Designing a minibinder against a bacterial citrate synthase

Citrate synthase target: MAKTIQHKNDLPYFGEESLLETAPERSFSQMIFELLSGKAPDIHQGKVFETILNISIDHGEETPSATETIRAAKEGKTISESVASGILQINDTHGGAIEPAMGLLYKIKNQKLNIKNLVQEQLRQGNRIPGFGHRIYEVDPRSQLLFKLAKDEGISDEYINLAQEIARELLEQKGKVLPVNIDGAIAAILCAFGWDPKPGKAVFVIARTPGLCGQYLNNCLTS

Starting minibinder: GLADIKFESLSEEQQKVLLDIIDDFNFVMPSEDQIADMRILLRKKGFSEEQIDAIANIEDFGKAGKEFLKKNGLLEEYAHLFR

A model of the two together, with the target as the first chain:
């Protein structure tokens, strides 16, 4: 259950805590973690989660979301219109892989699925496996950074290992490197945090929105 | 779209890059960040902006890739990409 503000006696509460007392004492990343998951992070989860947000903050002007935000900004749309239209490009096709990747990882663990058979069946059916794919001929360095940081901070590697096993099976069965991408890496870490999958899509939207604001500012019409 | 690109008109390097992209994403669609990386790579390899848009805007690389290879008479040679 997301931990959203409720008003008690005309004062805002973040769960059972006064927002006015909490806001000066907690980092933005910690409050986002609590908002979306309903749980406070420990210091290790907090560091990894903040890094997820920071590493996803922007990816330049060529992403579908940035391209659309820039287009609207150049047409004289407001910042809200421009950023909202860019956020709409973050969908199941190009930006929504975190939630379905989390669902897949949980399904594999909970149903004790054989990963070799799973990958074989998905490839036979021509189905997409969320959270895998790469920059052409390279492993995504952001995924490597997140997995190393998660390990260094003592985050459970159970779902990271499952994701890496899927990547190995893709290599063995398709004969090509399809590594864990940034969405798959975030998904594995959020699973290690014990998050429900639905909030996972919100993480990328939240993390990328400041970058879209920046893209707007660099491209809006001058008055 | 992709079908408007003539494979034989591409350089050998461009041909390799395009085939690798089709192969990479016929089962796993790119994330938005991977789309951005793809556009940058294609530009470095000399693709026109029109060609880059045609590739980057594909909603189903498996379907579009197969149709592209068929139109260019290459489907038999590259059928193994779709197994």

All structures and outcomes described here were computed, by predicting each complex and assessing its interface, and none was measured.

1. The first variant changed methionine 29 to leucine in the starting design, which served as the template. Met29 sat in a binder loop, resting against the target's Arg128. Predicted affinity stayed about level, and the template was kept. Leucine leaned on the same arginine, suggesting that either greasy side chain could provide this contact.

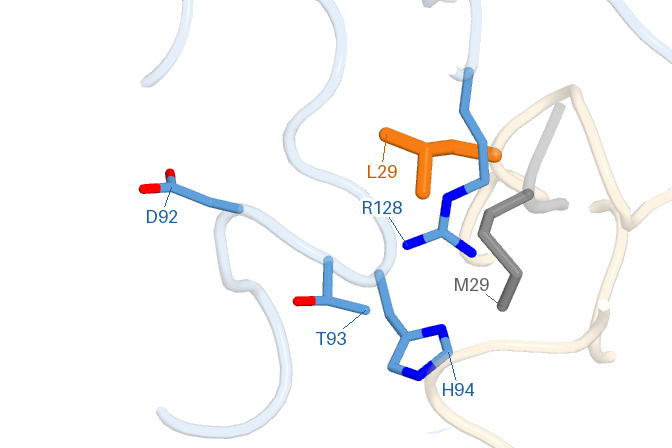
Methionine 29 to leucine near the target's Arg128 and His94, with the old side chain gray, the new one orange and target residues blue. Dashes in these pictures mark polar contacts in a single prediction; the text follows the consensus of the predictions, so the two can differ.

2. Three mutations came together: phenylalanine 25 to tryptophan, arginine 39 to glutamate and leucine 81 to glutamate. On the target, Phe25 had touched Ile136, Arg39 had formed a salt bridge with Glu62, and Leu81 had only grazed Lys174. Modelled binding fell far below the template's. Trp25 left Ile136 and made a backbone hydrogen bond to the target's Arg128, while Glu39 put a negative charge beside Glu62 and Glu81 stayed peripheral. Repulsion and lost packing were both plausible causes, but could not be separated.

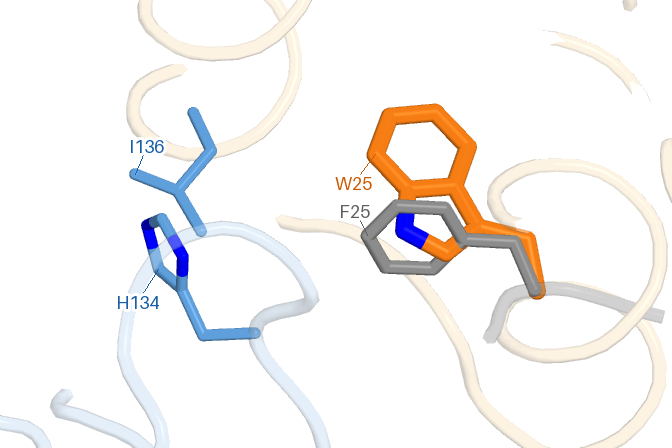
Phenylalanine 25 to tryptophan, with the target's His134 and Ile136.

3. This variant changed aspartate 23 to methionine, phenylalanine 25 to isoleucine and isoleucine 35 to threonine. Asp23 had paired with the target's Lys174 and Lys176, Phe25 had met its Ile136, and Ile35 had lain against its Pro64 and His94. The mutations rendered the binder less potent in the prediction. Met23 found no stable partner, Ile25 traded Ile136 for a backbone hydrogen bond to the target's Arg128, and the smaller Thr35 kept only Pro64. Any of these losses may have contributed.

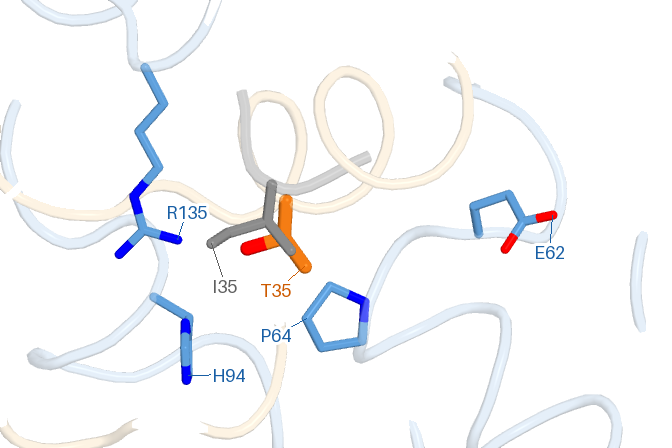
Isoleucine 35 to threonine, with the target's Pro64 and His94.

4. Aspartate 33 to serine altered the binder's second helix, where Asp33 had touched the target's His59 and formed salt bridges with its Arg142 and Arg208. Predicted affinity went down. Serine stayed against His59 and hydrogen-bonded to Arg142, but the salt bridges were gone. A short, neutral side chain was probably a poor substitute for a carboxylate between positive charges.

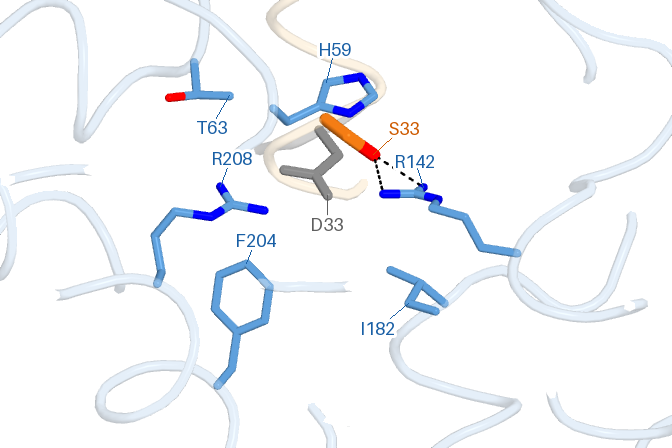
Aspartate 33 to serine, with the target's His59, Arg142 and Arg208.

5. Next came phenylalanine 27 to isoleucine, proline 30 to isoleucine and leucine 41 to methionine. On the target, Phe27 had contacted Leu123, Gly126 and Lys174, Pro30's backbone had hydrogen-bonded to His94, and Leu41 had touched Ile136. The computed hold tightened, and this variant became the template. Ile27 nestled against the target's Leu123, Lys174 and Leu178, and binder residues 27 and 29 both gained backbone hydrogen bonds with the backbone of its Ile129. Ile30 merely brushed Thr93 and His94, while Met41 kept Ile136. The new backbone pairing may explain the gain, though no single mutation could be credited.

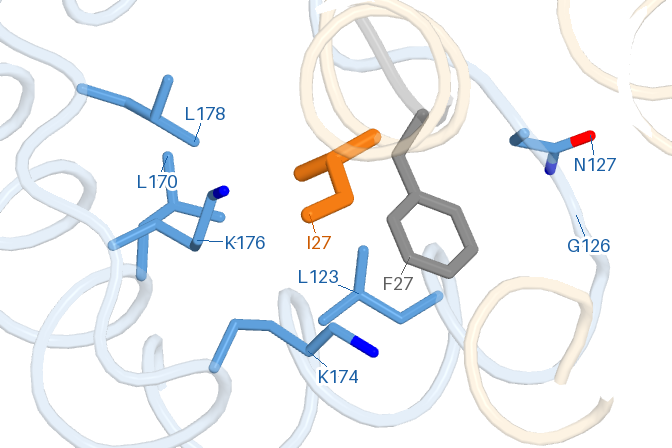
Phenylalanine 27 to isoleucine, with the target's Leu123, Gly126, Lys174 and Leu178.

6. Alanine 36 to glycine removed a second-helix methyl group that had lain against the target's Glu62 and Thr63. Affinity was expected to stay level with the template's, and the mutation was not kept. Glycine hardly reached either residue, so the methyl group seemed to contribute little, or small contact gains elsewhere offset its loss.

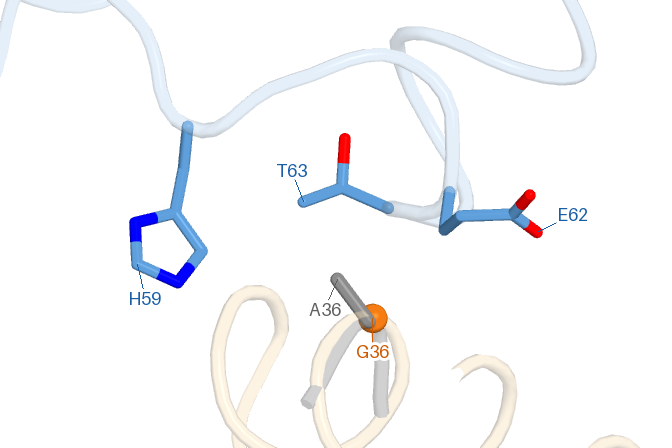
Alanine 36 to glycine, with the target's Glu62 and Thr63.

7. Glutamate 32 to aspartate shortened a well-connected side chain in the second helix. On the target, Glu32 had fitted against Thr63, Pro64, Ser65 and Phe204, hydrogen-bonded to Ser65 and the His94 backbone, and formed a salt bridge with Arg208. The mutation reduced predicted binding. Aspartate preserved the hydrogen bonds and salt bridge but lost the packing against Pro64 and Ser65. Charge alone was apparently not enough, and glutamate's extra methylene probably filled the site better.

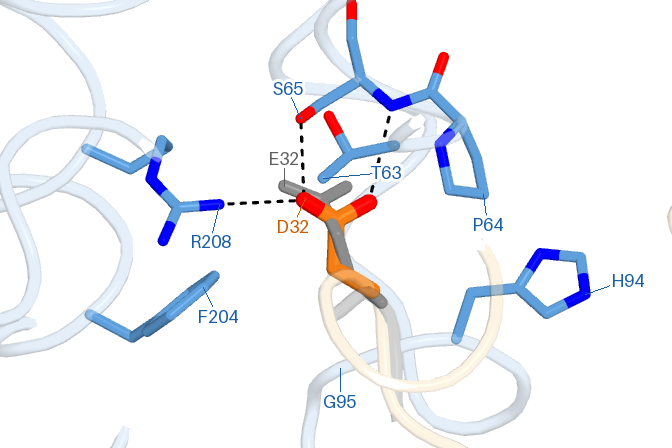
Glutamate 32 to aspartate, with the target's Thr63, Pro64, Ser65, Phe204 and Arg208.

8. Serine 31 to histidine enlarged a binder loop residue that had only skimmed the target's His94, Asn181 and Asp183. The modelled binder became less potent. Histidine reached the target's Ile182, Asp183 and Phe204 and hydrogen-bonded to Asp183, while the binder's Glu32 lost its packing against Ser65, and Ile40 its contact with Glu62. The added contacts did not explain the decline, though the ring may have crowded its neighbors.

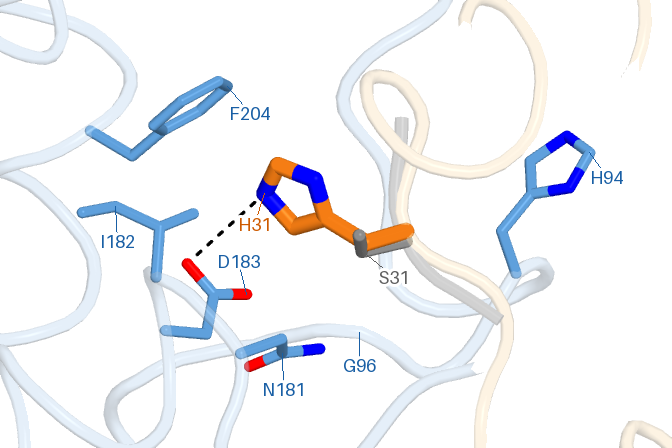
Serine 31 to histidine, with the target's Ile182, Asp183 and Phe204.

9. Methionine 29 to glutamine revisited the loop, where Met29 now lay against the target's Ala97, Pro100 and Pro130 and paired with the Ile129 backbone. Predicted affinity stayed about the same, so methionine remained. Glutamine kept Pro130 and the backbone pairing, and exchanged the other contacts for a hydrogen bond to the backbone of the target's Asp92. As with leucine earlier, the exact side chain seemed to matter little.

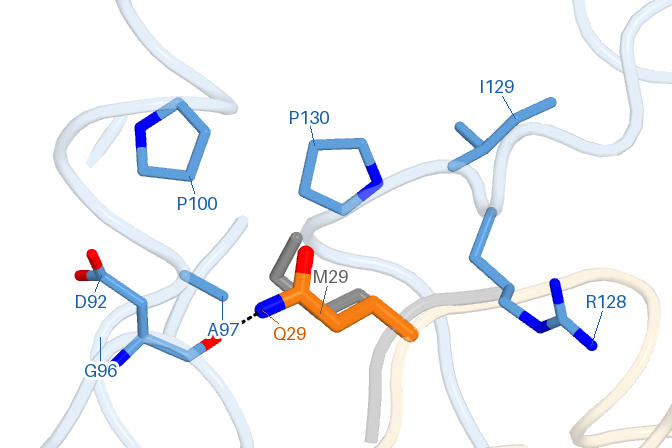
Methionine 29 to glutamine, with the target's Asp92, Ala97, Pro100, Ile129 and Pro130.

10. Arginine 39 to valine removed the charge from a second-helix residue that had formed a salt bridge with the target's Glu62. The predicted hold was neither tighter nor looser, and the template stood. Valine still touched Glu62. The salt bridge was evidently dispensable, perhaps because the binder's Arg43 paired with the same glutamate.

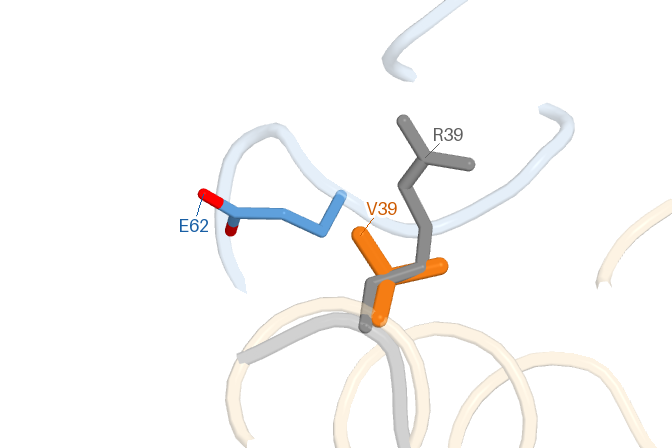
Arginine 39 to valine, with the target's Glu62.

11. Arginine 39 to glutamine put a neutral, polar residue in place of that same partner of the target's Glu62. Computed affinity remained about level, and arginine was retained. Glutamine hydrogen-bonded to the Glu62 backbone. Together with valine, this suggested that the position did not need a positive charge, although the only acid tried here had been part of a much poorer variant.

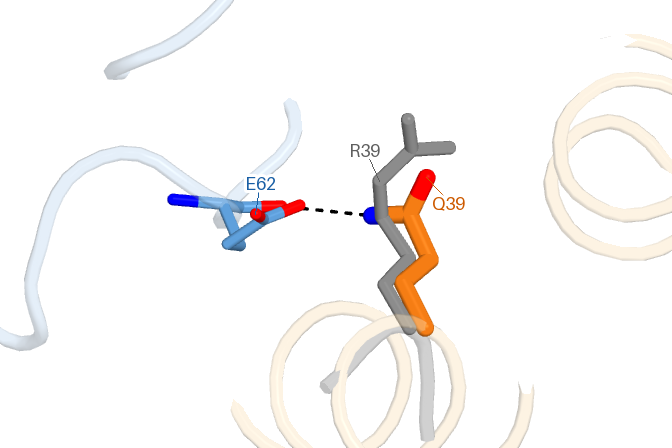
Arginine 39 to glutamine, with the target's Glu62.

12. Aspartate 24 to methionine changed a first-helix residue that had formed a salt bridge with the target's Lys176 and touched its Leu178. The mutation improved predicted binding and was carried forward into the template. Methionine gave up the salt bridge and lay against both Leu178 and the target's His134, whose backbone gained a hydrogen bond from the binder's Gln34. A flexible, nonpolar chain probably suited the space between ring and leucine better than a charge, especially as the binder's Asp23 still paired with Lys176.

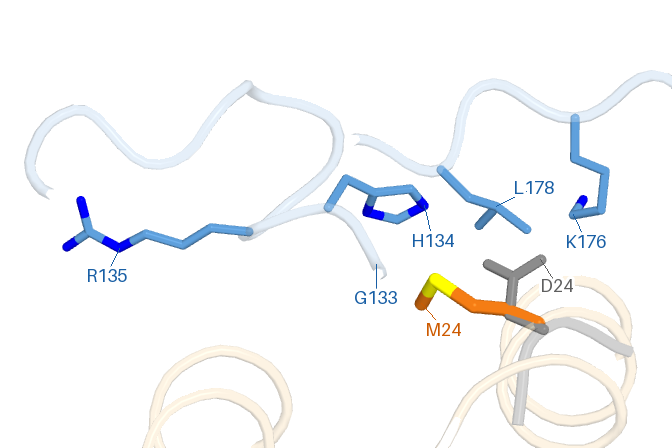
Aspartate 24 to methionine, with the target's His134, Lys176 and Leu178.

13. This variant combined methionine 24 to serine, aspartate 33 to leucine and aspartate 37 to tyrosine. On the target, Met24 had touched His134 and Leu178, Asp33 had paired with Arg142 and Arg208, and Asp37 had bonded to His59 and Arg135. The mutations left the binder far less potent by prediction. The complex could not be modelled reliably, so no new contacts could be read. Stripping acids from an arginine-rich patch was a likely cause, but shrinking residue 24 may also have mattered.

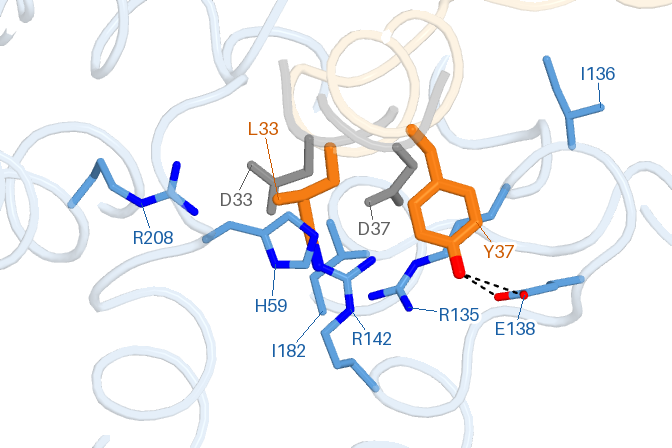
Aspartate 33 to leucine and aspartate 37 to tyrosine, with the target's His59, Arg135, Arg142 and Arg208.

14. Isoleucine 27 to phenylalanine came with alanine 36 to glutamate and glutamate 59 to arginine. On the target, Ile27 had contacted Lys174, Leu178 and the Ile129 backbone, Ala36 had faced Glu62 and Thr63, and the binder's Glu59 had touched Thr93. Predicted affinity went down steeply. Phe27 kept the backbone pairing but swapped Leu178 for Leu123, and Arg59 hydrogen-bonded to the target's His94. Glu36 made new backbone-directed hydrogen bonds but brought its charge close to Glu62, which lost its salt bridge to the binder's Arg39. Repulsion was a reasonable suspect, though it was not tested alone.

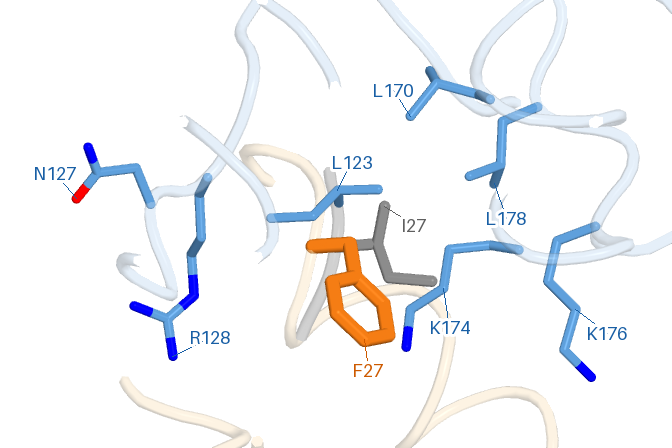
Isoleucine 27 to phenylalanine, with the target's Leu123, Lys174 and Leu178.

15. Aspartate 33 to glutamine replaced the acid that touched the target's His59 and bridged its Arg142 and Arg208. The modelled hold loosened. Glutamine hydrogen-bonded to each of these residues but could form no salt bridge. Since serine had also fallen short, the negative charge itself was probably what this site rewarded.

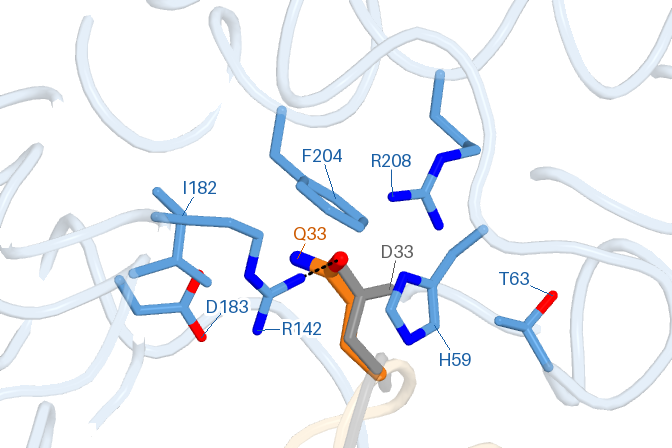
Aspartate 33 to glutamine, with the target's His59, Arg142 and Arg208.

16. Isoleucine 27 to proline altered the end of the first helix, where Ile27 had touched the target's Lys174 and Leu178 and paired with its Ile129 backbone. Affinity was predicted to sink below the template's. Proline kept the pairing but otherwise touched only the target's Leu123. The binder's Phe25 and Asn26 also lost backbone hydrogen bonds to Arg128 on the target, and Met24 lost Leu178, suggesting that the rigid ring unsettled this whole stretch.

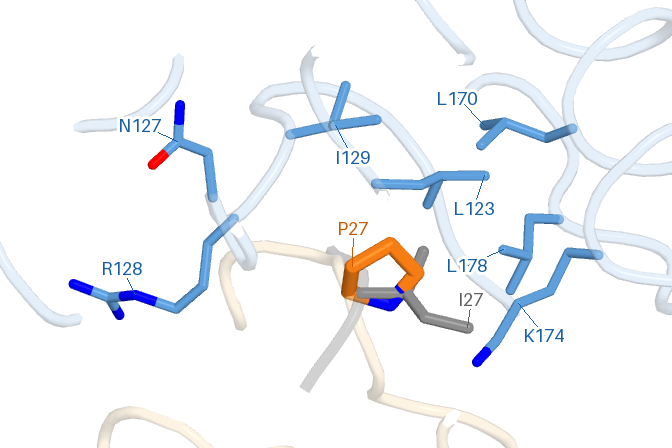
Isoleucine 27 to proline, with the target's Leu123, Arg128, Ile129, Lys174 and Leu178.

17. Aspartate 23 to glutamate lengthened a first-helix acid that lay against the target's Lys176 in a salt bridge. This did essentially nothing to predicted binding, and aspartate stayed. Glutamate made the same contacts, probably because the flexible lysine could accommodate either length.

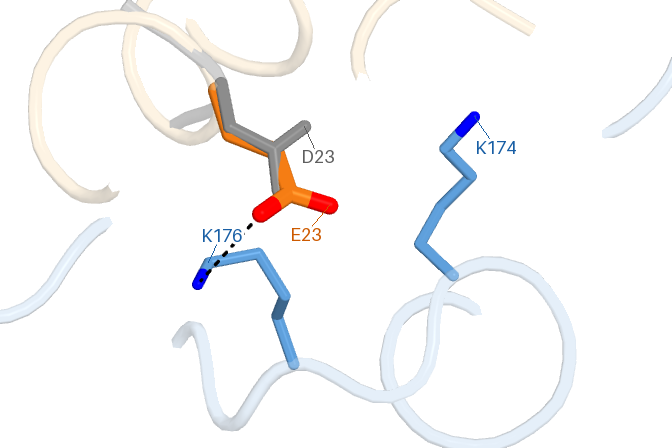
Aspartate 23 to glutamate, with the target's Lys174 and Lys176.

The best design overall was variant 12, predicted to bind far better than the start, with a confidently modelled interface. It carried aspartate 24 to methionine, phenylalanine 27 to isoleucine, proline 30 to isoleucine and leucine 41 to methionine.

Final minibinder: GLADIKFESLSEEQQKVLLDIIDMFNIVMISEDQIADMRIMLRKKGFSEEQIDAIANIEDFGKAGKEFLKKNGLLEEYAHLFR

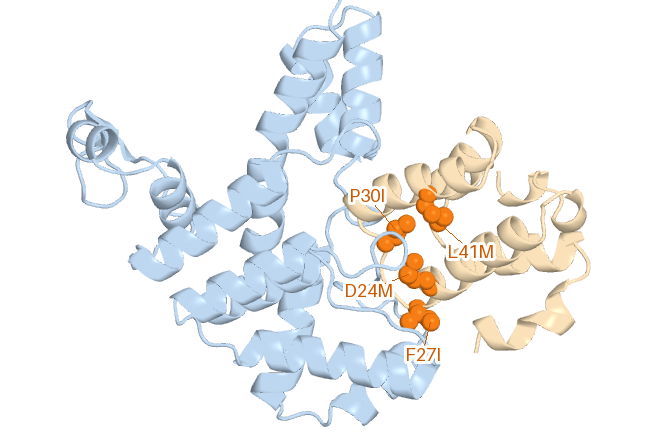
The whole final complex, with the target pale blue, the binder pale orange and side chains that differ from the start as orange spheres.

Against this target, the predictions favored acids on the binder's second helix facing the target's arginines. Position 32 preferred glutamate, which paired with Arg208 and reached Pro64, over the shorter aspartate. Position 33 preferred aspartate, between Arg142 and Arg208, over the neutral residues tried. Asp37, paired with the target's Arg135, and Ile35, against its Pro64 and His94, also looked worth keeping, though neither was changed alone.

Around the end of the first helix, the predictions favored nonpolar packing and backbone pairing: methionine at 24 against the target's His134 and Leu178, isoleucine at 27 beside Leu178, and hydrogen bonds from the backbones of residues 27 and 29 to its Ile129. Either acid served at 23, opposite the target's Lys176, while 29 and 39 tolerated varied side chains and 36 accepted glycine.

The predictions argued against proline at 27, bulky histidine at 31 and, less certainly because those mutations came in groups, acids at 36 or 39 beside the target's Glu62.